Engineer: The binder covers a surface of the Flavobacterium SUKH-4 immunity protein where helices, strands and loops present two tryptophans among charged side chains.

The target is MPQKEDLQRICKAISVLDAIFCDEWEFRYYSYNSKWADGEEFCEMRDGSGDHMLILFLKNNCIINGLAKEYCSQVASKQDLTLGMPEIYNDFIFGEPVSSRGTDFCLWTNNDGEWTVGNIGKNDDGSEELLNIFDGNPETYINWAYEYFLDDTQDEDEEKEDYKAKPTSLEPVFEIYKGKKLTKEMVLLLDKNFNDWKRLEEDLKEINYDYDFN

The starting 74-residue minibinder is MREDINEFFRKFYEMMEEGADLEDVLELFREFYEKPPLVTSKKFIADALNEFREENDDLTPKEAKEYLKEIFGR

A model of the two together, with the target as the first chain:
Amino acid sequence: MPQKEDLQRICKAISVLDAIFCDEWEFRYYSYNSKWADGEEFCEMRDGSGDHMLILFLKNNCIINGLAKEYCSQVASKQDLTLGMPEIYNDFIFGEPVSSRGTDFCLWTNNDGEWTVGNIGKNDDGSEELLNIFDGNPETYINWAYEYFLDDTQDEDEEKEDYKAKPTSLEPVFEIYKGKKLTKEMVLLLDKNFNDWKRLEEDLKEINYDYDFN
Amino acid sequence: MREDINEFFRKFYEMMEEGADLEDVLELFREFYEKPPLVTSKKFIADALNEFREENDDLTPKEAKEYLKEIFGR
């Protein structure tokens, strides 16, 4: 697992990329709210199979709550999963939306910044597959995006109806992972037909990602 | 936002326990959405509406989508 600062940067980066590659908010996997509460920011992953991750960022710490239905973590109670968890996470883990979504796995940073994985009573909680996106490698997101948002075909007869055309350049993905200010040129390299600038600005303000579209 | 989300779900689940109808639930969603239009707010409203659908079986997915479009103005 990356350190909190690196995880937060990755979460913002993939949320920006989802906002560019996926026009419809309901089909995005990653979203980020920078104004969750005073000193708190929130990231969500949801997929089409019912899996979720809910991530809270504090000033120096973070926690991930995950739902991985296929791995059957029913033997672990929320009390067992949160045993030894610092009290700074209580409002998140026992509040909404976590309470209504549920908890199949949980992991948090301690005061020294090291990760603790909540006790699930078995070796495989499904978290490894969900957490792989946070490896810090932009190619991990790129390969995933070609599966879910982007058409990688060269044959016009095989174009995927709901997918965006191939990016002109993938360099902006690497730049966004580094936190570079987003420009119109970067967006158009990723989607040559992009035209929904006002909506993207609203999304970027929610994420609190620097941009200049002038 | 966190405090508003907790209040929203608290009211929603009270309505579900009391057997509130669709119009009562939609009114709650309209009140909550009048905050700045954030993607996170839309997702929470959509999740709540889907949970209402699953428990009441009165509302088709197509009808649910139309109600969300009305609330969000899209």

Analyst: All structures and binding effects here are inferred by computation, not observed. Each candidate is built from and compared with the reference, the best design so far.

Engineer: What do Y13H in helix 1 and V39R and F44W in helix 3 do?

Analyst: They bring a large predicted loss. In the reference, Y13 touches target S100, V39 meets target W25, and F44 nestles among target W36, F42 and P97. Bulkier replacements might crowd the interface, but this candidate cannot be placed reliably.

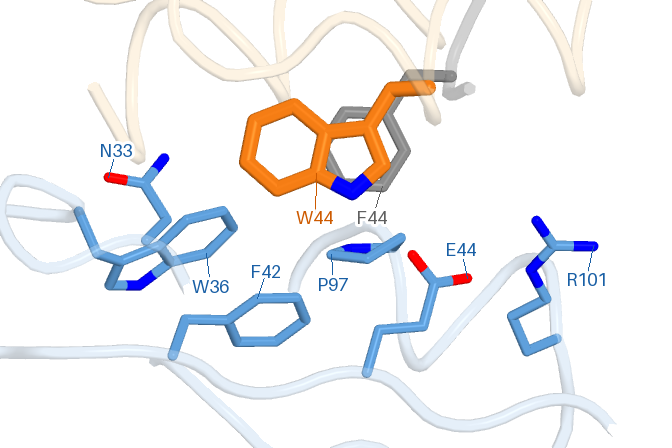
F44W near target W36, F42 and P97, with the old side chain gray, the new orange and target residues blue. Each close-up shows one of several predicted models, with close polar atoms joined by dashes; the description keeps to bonds found in a majority of the models.

Engineer: And L38G, in the loop before helix 3?

Analyst: Predicted binding is much weaker. Leucine rests against target E206, which glycine hardly reaches, and binder T40 loses its backbone hydrogen bond to that glutamate. A side chain here probably steadies the loop.

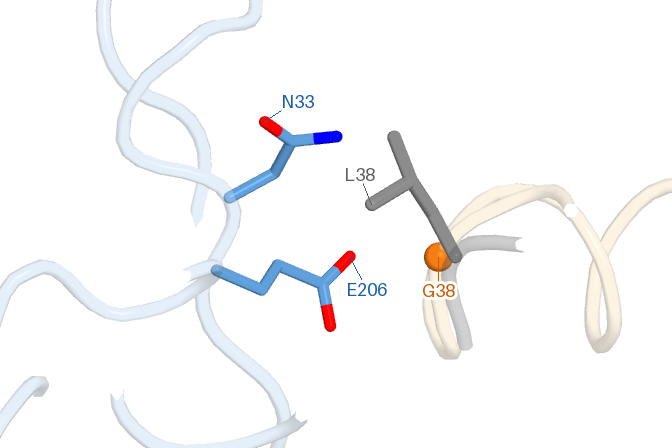
L38G beside target N33 and E206.

Engineer: How about F9Y, A48V and K62E, in helices 1, 3 and 4?

Analyst: That candidate is far less likely to bind, by the model. F9 lies against target E96, while the other two positions make no lasting target contact. No dependable complex emerges, and the contacts don't explain why.

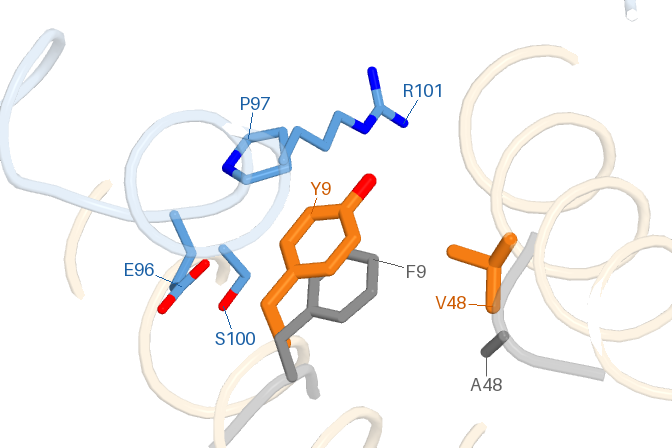
F9Y and A48V with target E96, P97, S100 and R101.

Engineer: What about K65D in helix 4 with R74Y at the C-terminus?

Analyst: Predicted binding is essentially unchanged, so the reference stays. The salt bridge from K65 to target E26 becomes a pairing of like charges, while Y74 hydrogen-bonds to target W25, which arginine only grazes. The effects may cancel.

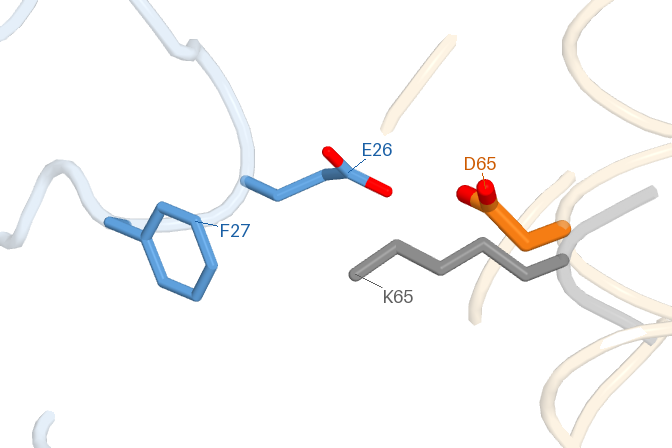
K65D near target E26 and F27.

Engineer: Suppose we combine N-terminal M1A with V39A and D47I in helix 3?

Analyst: They are predicted to destabilize the complex greatly. No trustworthy arrangement emerges, but isoleucine cannot keep D47's salt bridges to target R46 and R101. The alanines also offer less surface where M1 and V39 meet target W36 and W25.

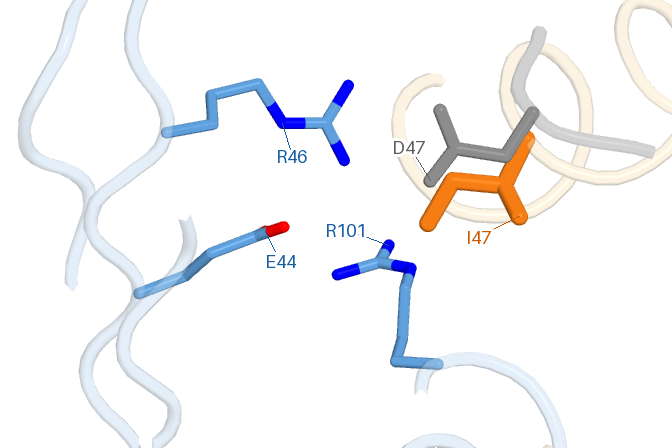
D47I, overlaid on the reference pose, with target E44, R46 and R101.

Engineer: What follows from R2Q in helix 1, L38H, and K42H in helix 3?

Analyst: A large predicted loss, with no clear binding geometry. R2 pairs with target E40 and D91 through a charge that glutamine lacks. L38 and K42 lean on target E206 and W25, so any of the changes could contribute.

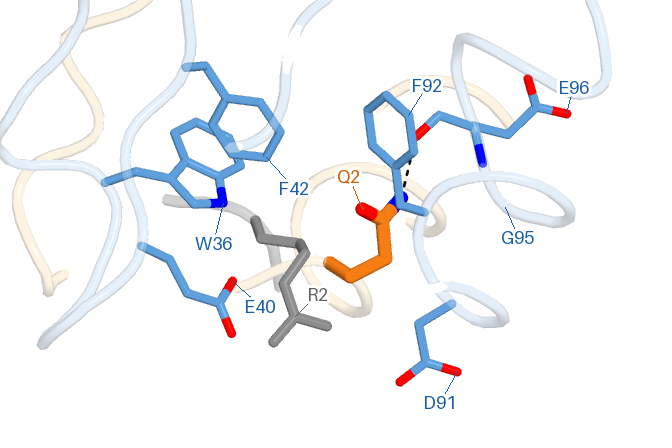
R2Q near target W36, E40 and D91.

Engineer: And R2N with K43D and D47W in helix 3?

Analyst: They are predicted to diminish binding sharply. The charges behind R2's and D47's salt bridges disappear, as does the long lysine chain lying against target W25 and R46. Where the replacements would sit is uncertain.

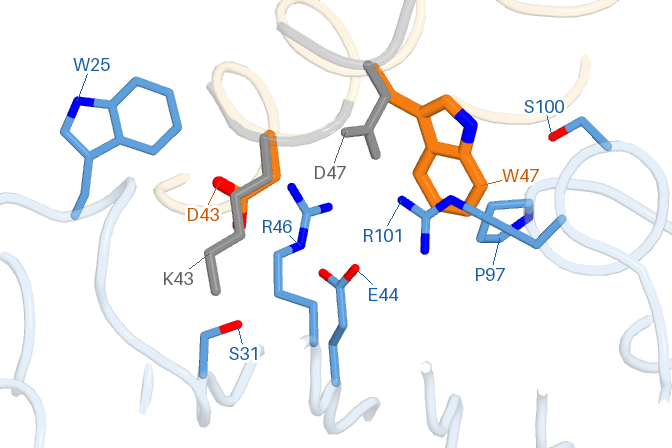
K43D and D47W, overlaid on the reference pose, with target W25, R46 and R101.

Engineer: How do M1L and N6Y, in helix 1, fare?

Analyst: Predicted binding is far weaker. L1 keeps methionine's contacts with target W36, but Y6 hydrogen-bonds to the target backbone at D91 instead of E96. Binder R2 loses its salt bridge to target D91, and I5 its contact with target E96, suggesting that tyrosine disturbs the helix's seating.

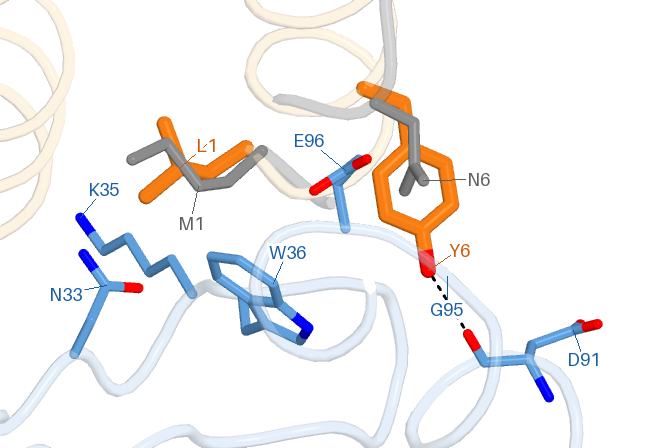
M1L and N6Y with target W36, D91 and E96.

Engineer: What does K43F do alone?

Analyst: It is predicted to boost binding and becomes the reference. Phenylalanine keeps lysine's packing against target W25 and R46 without putting a positive charge beside that arginine. This relief plausibly outweighs losing the hydrogen bond to target S31 and V39's contact with target W25.

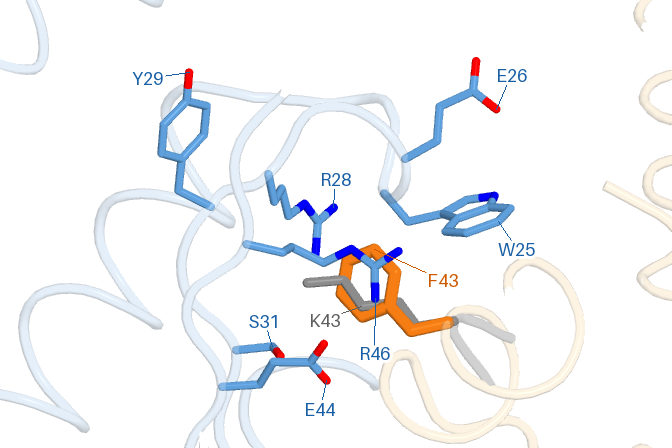
K43F among target W25, S31 and R46.

Engineer: From there, what about M1W, N6D and F43R?

Analyst: By the model, this candidate is much less likely to bind. W1 and D6 preserve the contacts with target W36 and E96. R43 gains hydrogen bonds and a salt bridge to target E44, yet restores positive charge beside target R46. That repulsion is a plausible cause, though not isolated here.

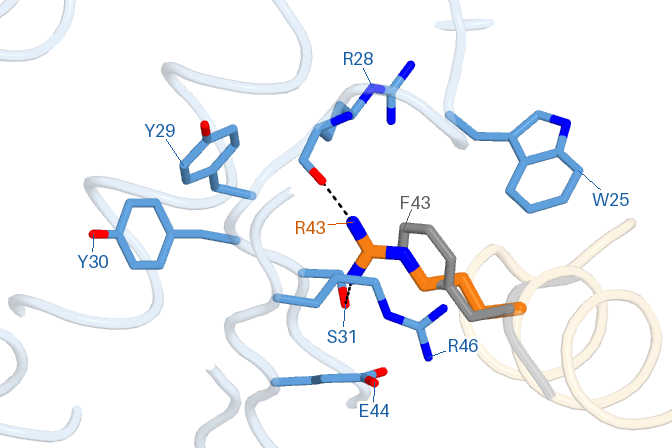
F43R with target W25, E44 and R46.

Engineer: And M1Q with T40N and K42F in helix 3?

Analyst: The predicted loss is large, and the binder has no convincing placement. In the reference, T40 touches target N33 and hydrogen-bonds to target E206, a fit asparagine may not reproduce. The contacts of M1 and K42 with the target's tryptophans could also suffer.

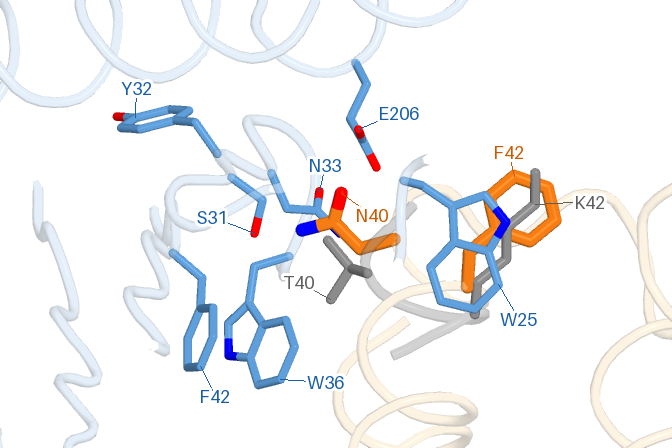
T40N and K42F near target W25, N33 and E206.

Engineer: What happens with I5V and F9Y in helix 1, plus L38N?

Analyst: Together they are predicted to stabilize the complex, and all carry forward. V5 retains contact with target W36 and E96, as N38 does with target E206. Y9 reaches beyond target E96 to P97 and S100, and binder F43 now meets target S31. Broader packing may help, but F9Y also appears in an earlier losing combination and cannot take sole credit.

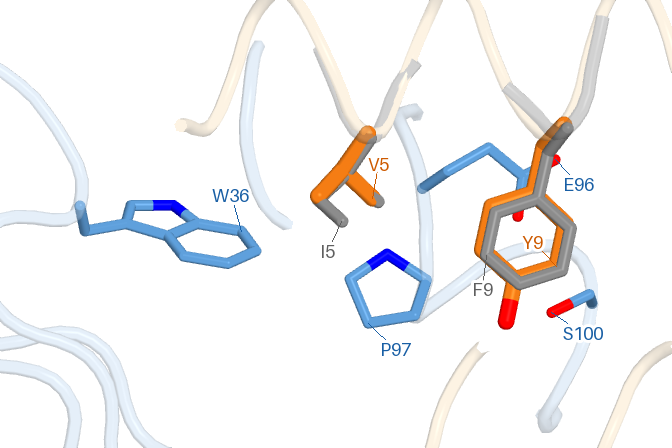
F9Y and I5V with target W36, E96, P97 and S100.

Engineer: How about K42R, F44I and A48V, all in helix 3?

Analyst: Predicted binding holds about level, and the reference stands. R42 still touches target W25, and V48 makes no lasting contact. I44 keeps target W36 but loses target F42 and P97. New contacts from binder F43 to target R28 and E44 may compensate.

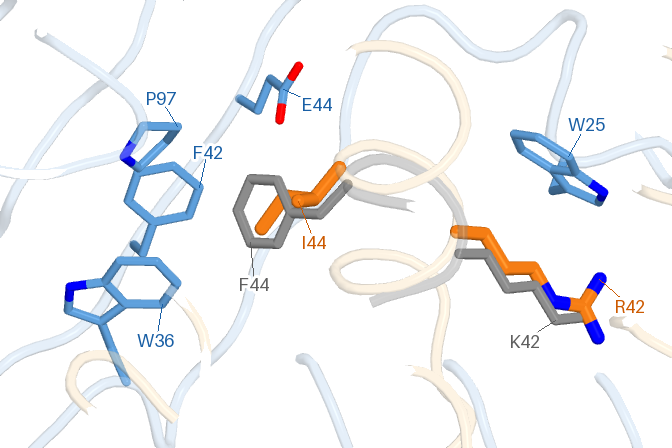
F44I and K42R with target W25, W36, F42 and P97.

Engineer: What of Y9R, T40S and K42E?

Analyst: They are predicted to diminish binding. R9 keeps tyrosine's neighbors but brings positive charge near target R101. S40 preserves the hydrogen bonds to target E206, while E42 only brushes target W25 and binder F43 loses that ring. Repulsion and poorer tryptophan coverage could both matter.

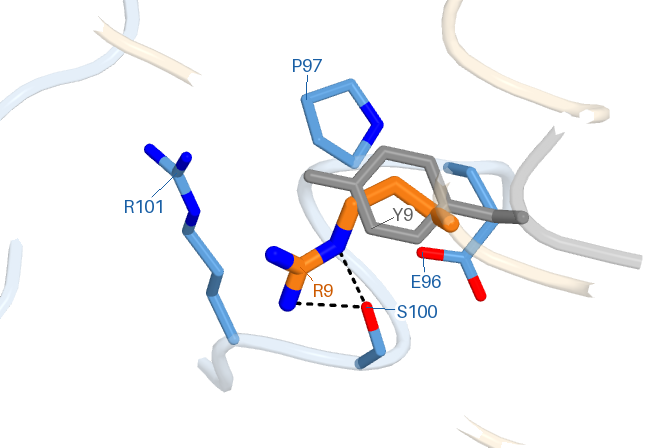
Y9R near target E96, S100 and R101.

Engineer: And D21S, in a loop, with V39L?

Analyst: That is a predicted gain, and both changes enter the reference. L39 keeps valine's backbone hydrogen bond to target E206 and adds packing against target W25, R28 and S31. Binder L68 also reaches that tryptophan. Position 21 has no lasting target contact either way, so leucine's longer nonpolar reach is the likelier explanation.

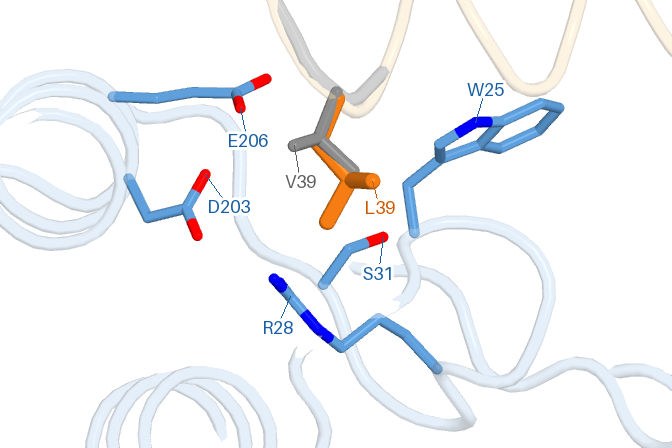
V39L among target W25, R28, S31 and E206.

Engineer: Which design comes out best overall?

Analyst: The one carrying I5V, F9Y, D21S, L38N, V39L and K43F, whose predicted binding is far stronger than at the start, with a confidently modelled interface.

Its sequence is MREDVNEFYRKFYEMMEEGASLEDVLELFREFYEKPPNLTSKFFIADALNEFREENDDLTPKEAKEYLKEIFGR

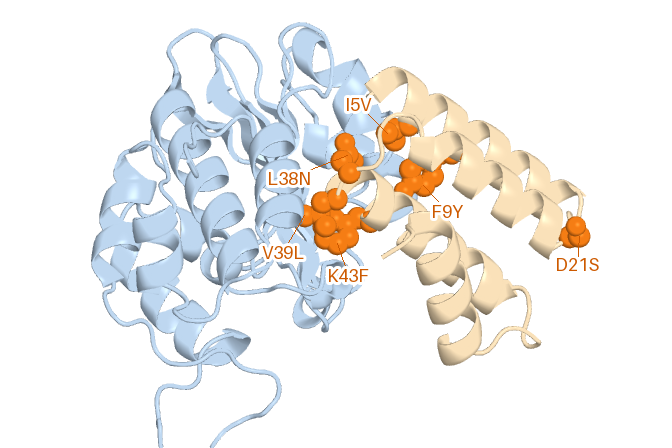
The final complex, with the target pale blue, the binder pale orange and changed side chains as orange spheres.

Engineer: So what does this target want from a binder?

Analyst: The predictions favor covering both tryptophans. Target W25 takes nonpolar L39 and F43, supported by binder K42, A46, L68 and F72. Target W36 takes the binder's N-terminal backbone and hydrophobic side chains at 1, 5 and 44, while an aromatic at 9 covers target E96, P97 and S100.

Around those patches, they favor keeping R2 for target E40, D47 for target R46 and R101, and small hydrogen-bonding residues at 6 and 40 for target E96 and E206. They disfavor glycine at 38 and positive charge at 43. Bulk at 6, positive charge at 9 and negative charge at 42 also look unfavorable, though those lessons, like most here, come from combined changes.